A lysine on a short helix stands out from the site studied here, with valines and acidic residues on the strands beside it. The target is small ribosomal subunit protein uS4, and the binder is a nanobody. Structures and outcomes alike are computed, with each effect judged by comparing predicted complexes rather than by measurement.

Target sequence: MHLREKQKVKKTYGLQEKQFRNYFEKAERMKGVTGENLLQLLERRLDNVVYRMGIAASRTEARQVVGHKHVSVNGKPVNIPSYLVKPGDVVAVRDGAKEHLRIKGALDAASRRGFPSWVEVDAGKQSGVFQSVPDRSDLPSDINENLIVELYSK

Starting nanobody: QVQLVETGGGLVQAGGSLRLSCAASGNTSGISFMGWYRQAPGKQRELVAAIATRGGTIYADSVQGRFTISRDNAKNAVYLQMNSLTPEDTAVYFCNATVFRRGRLRVVEDYWGQGTQVTVSS

Modelled complex:
Amino acid sequence: MHLREKQKVKKTYGLQEKQFRNYFEKAERMKGVTGENLLQLLERRLDNVVYRMGIAASRTEARQVVGHKHVSVNGKPVNIPSYLVKPGDVVAVRDGAKEHLRIKGALDAASRRGFPSWVEVDAGKQSGVFQSVPDRSDLPSDINENLIVELYSK
Amino acid sequence: QVQLVETGGGLVQAGGSLRLSCAASGNTSGISFMGWYRQAPGKQRELVAAIATRGGTIYADSVQGRFTISRDNAKNAVYLQMNSLTPEDTAVYFCNATVFRRGRLRVVEDYWGQGTQVTVSS
């Protein structure tokens, strides 16, 4: 159960064990509840934010979009999927990628489905604002992050 | 509901500079982005630069490093400093404000100024 919960979260965000442990250790040093801090750090990853903004249809695709320098943060190209986005940051599709059918298709679908409450997306600009780090209540209730904290505490 | 007034266009020689200004009035509380689009003769309107309320920016690749967008929140004004101008920058420049209306349905509304001509001579 504990290991299964960790593997579920790692698979969700596309992380290897070393990266995931590094995030856990960082979350442990932060003020607040370690399990919530962990999920919030994962949500702040640029590849995840690109997915949440509907610029890509999956986190795997979002990682490719970021790795190919198809997005900018605050007007500067960033190709690091693990870049931690801050509240107020603007993430945008760069001009060279604006006509890419997969990006256009993903945004069109996301616009009809709706966006998470912590991002504001202008599909016409192919851009969004990361307004806030989501609270735990904004994230799936079926993740039991306490099991992960217990696993690493042993 | 949002009125936009642009100033600062004109004629300039290549290599020169201009500064565009745009002031927003009316119901400005929901403005998420302000910025500039441009339209050259025979071309479609394209995004030049935009700035979010909290300062995050977007630039077209063609103006990156030459143009700087900035914002005065107290005046609900946005400015575009245009340096190293070339004839390819010749266009009508339109101020834009994007408003996110929160509610049961999220609505994105765009407001436009009337445009100001920028002409860059060779």
């Amino acid at each position: 159960m504990h290991l299964r919960e960790k593997q579920k979260v790692k698979k969700t965000y596309g992380l290897q064990e070393k990266q995931f442990r590094n995030y856990f250790e960082k979350a442990e040093r932060m003020k607040g509840v370690t399990g919530e801090n962990l999920l919030q750090l994962l949500e702040r990853r640029l590849d995840n934010v690109v997915y949440r903004m509907g610029i890509a249809a999956s986190r795997t695709e979002a990682r490719q979009v970021v790795g190919h320098k198809h997005v900018s943060v605050n007007g500067k190209p960033v190709n690091i999927p693990s870049y931690l986005v801050k509240p107020g940051d603007v993430v945008a599709v760069r001009d060279g990628a604006k006509e890419h059918l997969r990006i256009k298709g993903a945004l069109d679908a996301a616009s009809r489905r709706g966006f998470p409450s912590w991002v504001e997306v202008d599909a016409g600009k192919q851009s969004g604002v990361f307004q806030s780090v989501p609270d735990r209540s904004d994230l799936p209730s079926d993740i039991n992050e306490n099991l992960i904290v217990e696993l690493y505490s042993k | 509901q949002v009125q936009l007034v642009e100033t600062g266009g004109g004629l300039v020689q290549a290599g020169g500079s201009l500064r565009l200004s745009c002031a927003a009035s009316g119901n400005t509380s929901g403005i998420s982005f302000m910025g500039w689009y441009r339209q050259a003769p025979g071309k479609q309107r394209e995004l030049v630069a935009a700035i979010a309320t909290r300062g995050g920016t977007i630039y077209a690749d063609s103006v990156q490093g030459r143009f700087t967008i900035s914002r005065d929140n107290a005046k609900n004004a946005v400015y575009l400093q245009m340096n190293s101008l070339t004839p390819e920058d010749t266009a009508v420049y339109f101020c834009n404000a994007t408003v996110f209306r929160r509610g049961r349905l999220r609505v994105v509304e765009d407001y436009w100024g009337q445009g100001t001509q920028v002409t860059v001579s060779s």

Residues are numbered sequentially along each chain, without an antibody numbering scheme. That lysine is the target's Lys125. Each round changes the reference, meaning the best design so far, which at first is the starting nanobody.

## Round 1: F33I/R102H

Would F33I/R102H strengthen the binder's grip? No, the predicted grip weakens. The binder's Phe33, in CDR1, rests against the target's Val90, Lys125 and Val129, while the smaller isoleucine reaches only Val129. In CDR3, histidine reduces Arg102's salt bridge with the target's Glu120 to a hydrogen bond. Either loss could explain the decline.

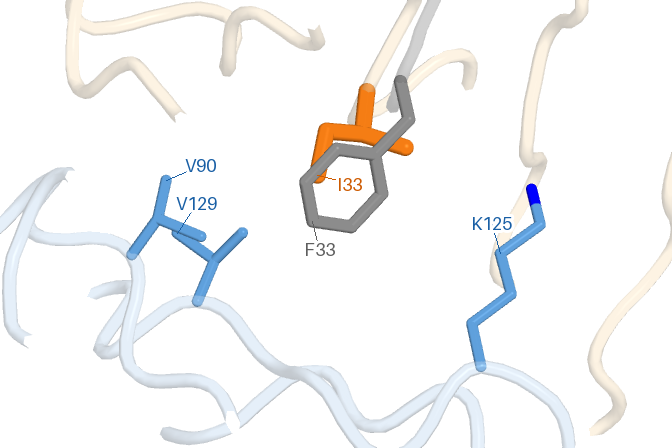
F33I is shown near Val90, Lys125 and Val129, with the old side chain gray, the new one orange and target residues blue. In every panel, a dashed line is a polar contact in that particular model; only those that persist from model to model count as bonds in the text.

## Round 2: R106G

If we introduce R106G, should we expect improvement? No, expect no meaningful change. Arg106 in CDR3 hydrogen-bonds to the target backbone at Pro116 and Val119, whereas glycine makes no lasting contact. The binder's Val108 meanwhile settles against the target's Asp122. The arginine's bonds seem dispensable or easily offset, and the reference stays.

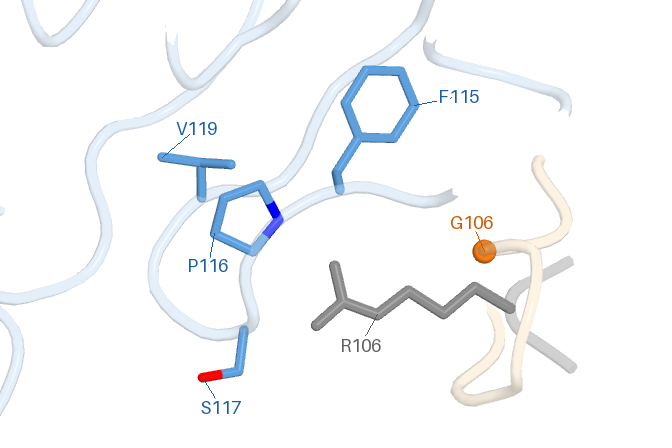
R106G is shown with the target's Phe115, Pro116, Ser117 and Val119.

## Round 3: T57E

Can the T57E variant out-bind the reference? No, it is predicted to fall short. Thr57 in CDR2 hydrogen-bonds to the backbone of the target's Asn74, and its own backbone pairs with the target's Gly75. Glutamate keeps only the backbone pairing, probably because its long, charged side chain cannot stand in for a short hydroxyl donor.

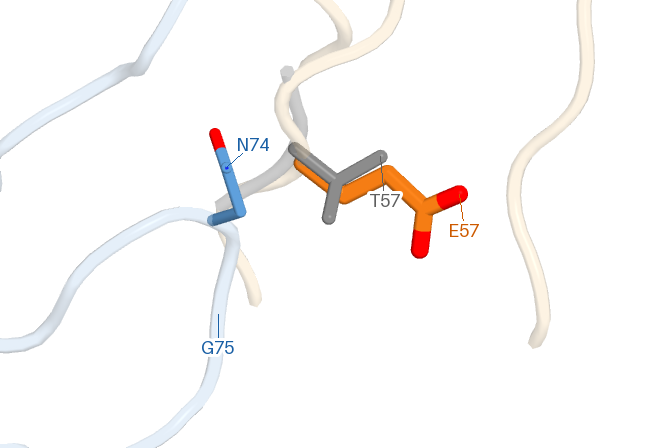
T57E is shown beside the target's Asn74 and Gly75.

## Round 4: T57Y/F100N

Would T57Y/F100N tighten the hold? No, predicted binding stays roughly where it was. Tyr57 keeps the pairing with Gly75 and leans on Asn74 instead of bonding to it. In CDR3, Phe100 lies against the target's Glu120 and Val121; asparagine gives up Val121 but adds a hydrogen bond to Glu120.

Elsewhere, the binder's Phe33 meets Asp122 and its Ala50 meets Lys125, while Arg106 loses its backbone bonds. Gains and losses may cancel, and neither change is kept.

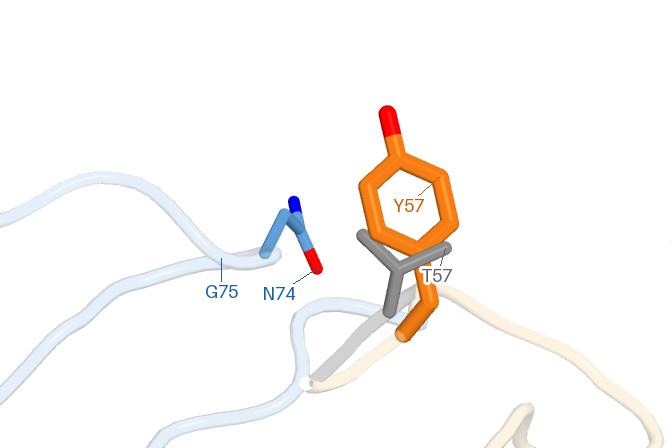
T57Y is shown with the target's Asn74 and Gly75.

## Round 5: G56D

Should we expect G56D to improve the binder? No, expect a steep decline. Gly56 in CDR2 only grazes the target's Asn74, Gly88 and Val90, and with aspartate the complex cannot be modelled reliably. There may be no room for a side chain, or the loop may need a backbone shape that glycine adopts easily.

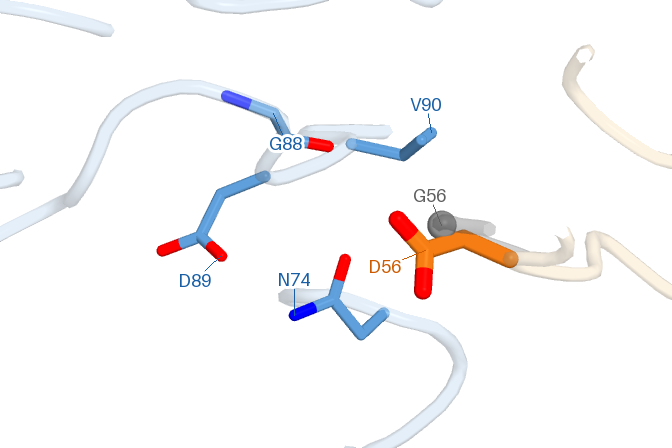
G56D is shown among the target's Asn74, Gly88, Asp89 and Val90.

## Round 6: F33Y/T57E

Can F33Y/T57E outdo the reference? No, it falls far short in the prediction. The binder's Tyr33 hydrogen-bonds to the target's Ser127 and the backbone of Gly128, and lies against Val90, Gly128 and Val129, but leaves Lys125. Glu57 again lacks the bond to Asn74. The drop exceeds that of T57E alone, suggesting that tyrosine adds a cost.

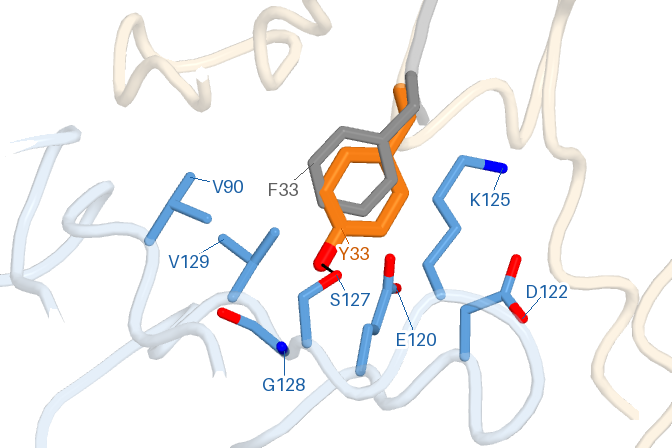
F33Y is shown with target residues including Val90, Lys125, Ser127, Gly128 and Val129.

## Round 7: F33Y

Would F33Y by itself strengthen the grip? No, it weakens the modelled grip. Tyrosine retains Phe33's contacts with Val90, Lys125 and Val129 and adds hydrogen bonds to Ser127 and the Gly128 backbone, so the contacts do not explain the decline. One possibility is that burying a hydroxyl costs more in lost water than the new bonds repay.

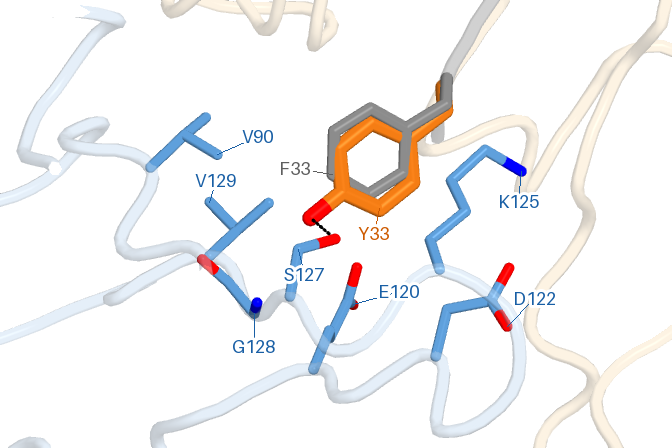
F33Y is shown near the target's Val90, Asp122, Lys125, Ser127 and Val129.

## Round 8: R54Y/T57A

If we make R54Y/T57A, should the binder improve? No, expect a decline. Arg54 in CDR2 lies along the target's Pro87 and Gly88 and hydrogen-bonds to the backbone of Gln131, while tyrosine merely brushes Gly88. Ala57 keeps the Gly75 pairing but has no hydroxyl for Asn74.

The binder's Phe33, Ala50 and Ala52 gain contact with Gly128, Lys125 and Val129 respectively, apparently too little to compensate. The cost cannot be assigned to either change alone.

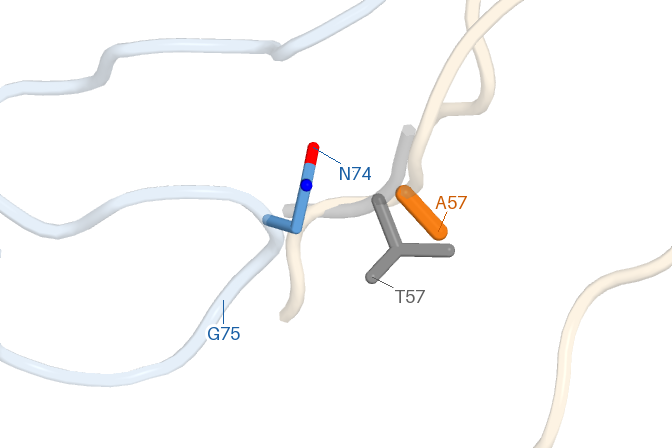
T57A is shown next to the target's Asn74 and Gly75.

## Round 9: A52L

Can the A52L variant bind better than the reference? No, it is predicted to do far worse. Ala52 in CDR2 sits just within reach of the target's Val90 and Val129. Leucine suits such nonpolar neighbours chemically, yet no trustworthy complex emerges, which suggests that the space is too small.

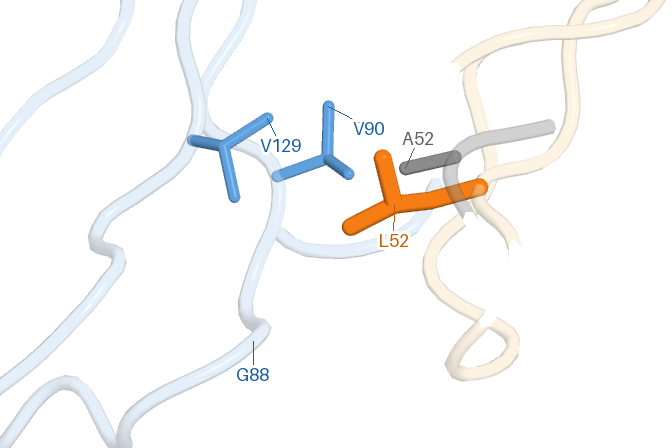
A52L is shown with the target's Gly88, Val90 and Val129.

## Round 10: R102T/D110R

Would R102T/D110R give a firmer hold? No, predicted binding weakens sharply. In the reference's CDR3, Arg102 forms its salt bridge with Glu120, and Asp110 sits near the target's similarly charged Asp122. The variant has no dependable placement on the target. Threonine cannot form the bridge, and arginine brings bulk and positive charge near Lys125, so either might be responsible.

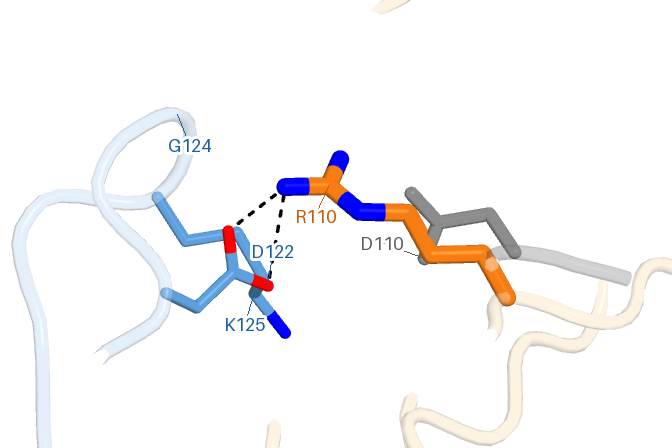
D110R is shown with the target's Asp122, Gly124 and Lys125.

## Round 11: G56Y

If we introduce G56Y, is improvement likely? No, expect a large decline. Tyrosine replaces the glycine that skims Asn74, Gly88 and Val90, and the binding arrangement again becomes uncertain. Since an acid and an aromatic both fare so poorly, tight space or loop shape is a likelier cause than charge.

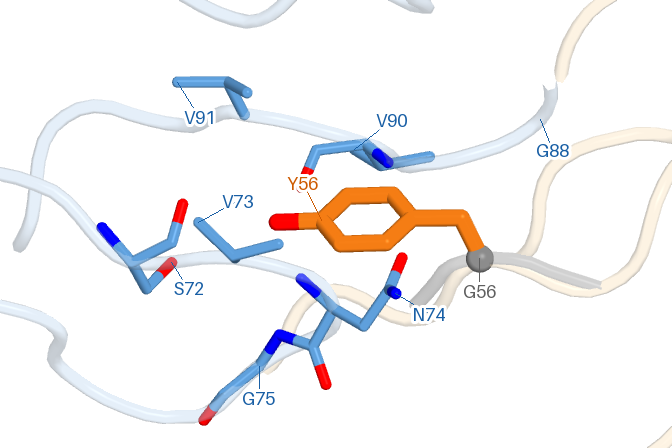
G56Y is laid onto the earlier design's pose, near target residues including Asn74, Gly75, Gly88 and Val90.

## Round 12: N96T/V108S

Can N96T/V108S out-bind the reference? Yes, in the prediction it can. Both positions belong to CDR3. Asn96 hydrogen-bonds to the target's Lys125, which threonine only brushes, and Ser108 stays as loosely in touch with Val121 and Asp122 as valine was.

The gains appear elsewhere: the binder's Phe33 now also lies against Asp122, Ser127 and Gly128, although Arg106 releases the target backbone. The smaller side chains may let the ring seat more fully, but neither can be credited separately. Both carry forward in the new reference.

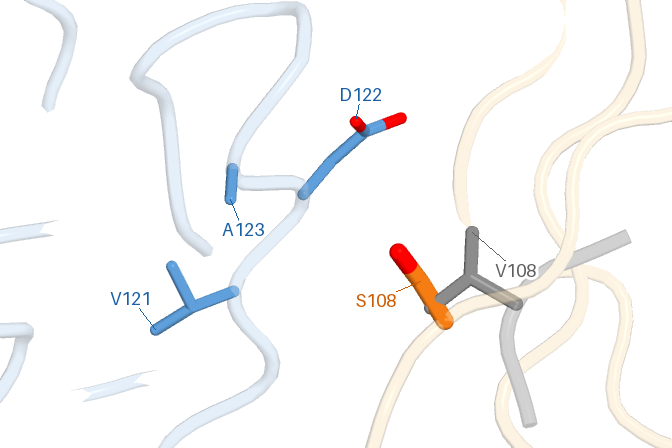
V108S is shown with the target's Val121, Asp122 and Ala123.

## Round 13: D110N

Would adding D110N strengthen the grip? Yes, it strengthens predicted binding. The binder's Asp110 holds a negative charge close to the target's Asp122. Asparagine is similar in size but neutral, and makes only glancing contact with Asp122 and Lys125. The benefit probably comes from relieving repulsion without the bulk or positive charge of the arginine tried earlier. N96T/V108S/D110N becomes the reference.

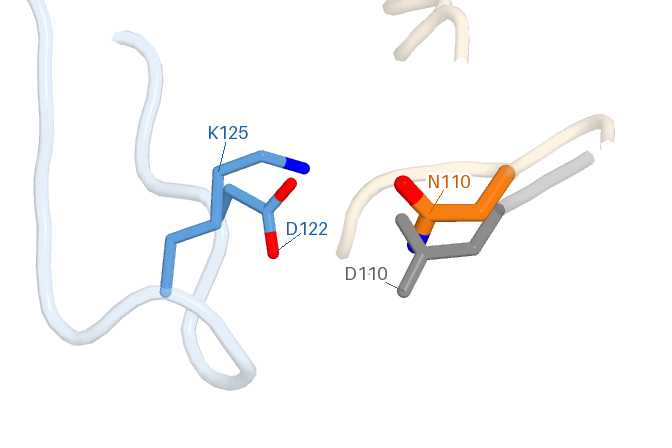
D110N is shown beside the target's Asp122 and Lys125.

## Round 14: F100L

Should we expect F100L to improve on this reference? No, expect a steep decline. Leucine keeps Phe100's contacts with Glu120 and Val121 and adds Asp122, so the local contacts offer no explanation.

Farther away, the binder's Phe33 leaves Ser127 and Gly128, and its framework Tyr37 leaves Lys125. Thr57 regains its Asn74 bond, absent in this reference, and the binder's Asp61 forms a salt bridge with the target's Arg94. The whole nanobody may have shifted unfavorably. Asparagine was tolerated at position 100 alongside T57Y, so a ring is not clearly required.

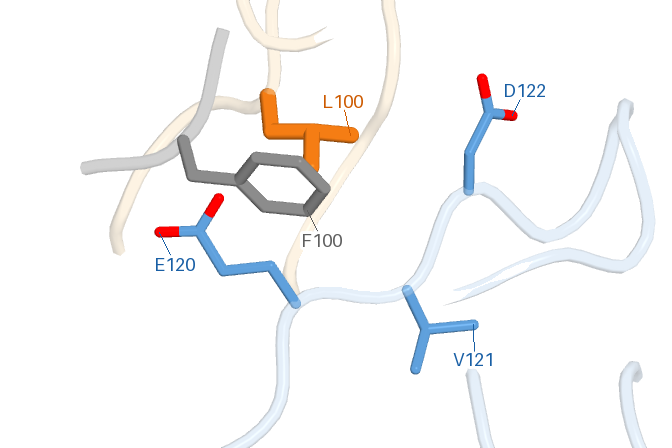
F100L is shown with the target's Glu120, Val121 and Asp122.

## Round 15: I58H/F100Y

Can I58H/F100Y surpass the reference? No, it is predicted to fall far short. Ile58 in CDR2 rests on the target's Val90 and Ala92, and Phe100 on Glu120 and Val121, but the variant yields no credible complex. Both changes add polarity to nonpolar side chains, and either could upset the fit.

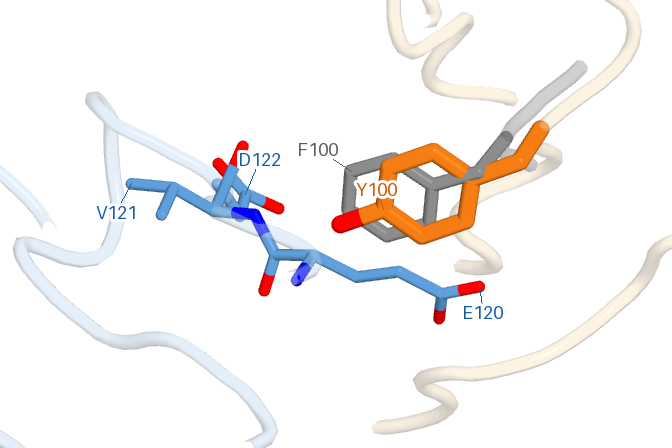
F100Y is laid onto the earlier design's pose, beside the target's Glu120, Val121 and Asp122.

## What this target wants

The best design is N96T/V108S/D110N. It is predicted to bind far better than the starting nanobody, and its interface is modelled with confidence.

Final sequence: QVQLVETGGGLVQAGGSLRLSCAASGNTSGISFMGWYRQAPGKQRELVAAIATRGGTIYADSVQGRFTISRDNAKNAVYLQMNSLTPEDTAVYFCTATVFRRGRLRVSENYWGQGTQVTVSS

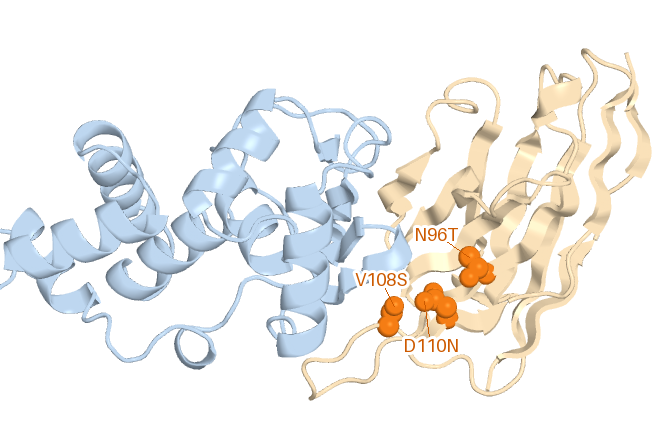
The final complex shows the target in pale blue and the binder in pale orange, with side chains that differ from the start as orange spheres.

The predictions favor phenylalanine at binder position 33, spread across the target's Val90, Asp122, Lys125 and Ser127 to Val129. The binder's Tyr37, Leu47 and Ala50 also flank Lys125, and Thr98 hydrogen-bonds to it and to Asp122. The nonpolar Ile58 covers Val90 and Ala92, while Phe100 covers Glu120 and Val121. Polar support comes from Ser32 bonding to Glu120, Arg54 reaching the Gln131 backbone and Thr57 pairing with Gly75.

They also favor keeping glycine at binder position 56 and alanine at 52, with threonine at 96 and serine at 108 as a pair, and a neutral amide at 110. The starting bonds from Arg102 and Arg106 are absent from the final interface. The things to avoid are added bulk at 52 or 56, tyrosine at 33, glutamate at 57, leucine at 100 and a negative charge facing the target's Asp122.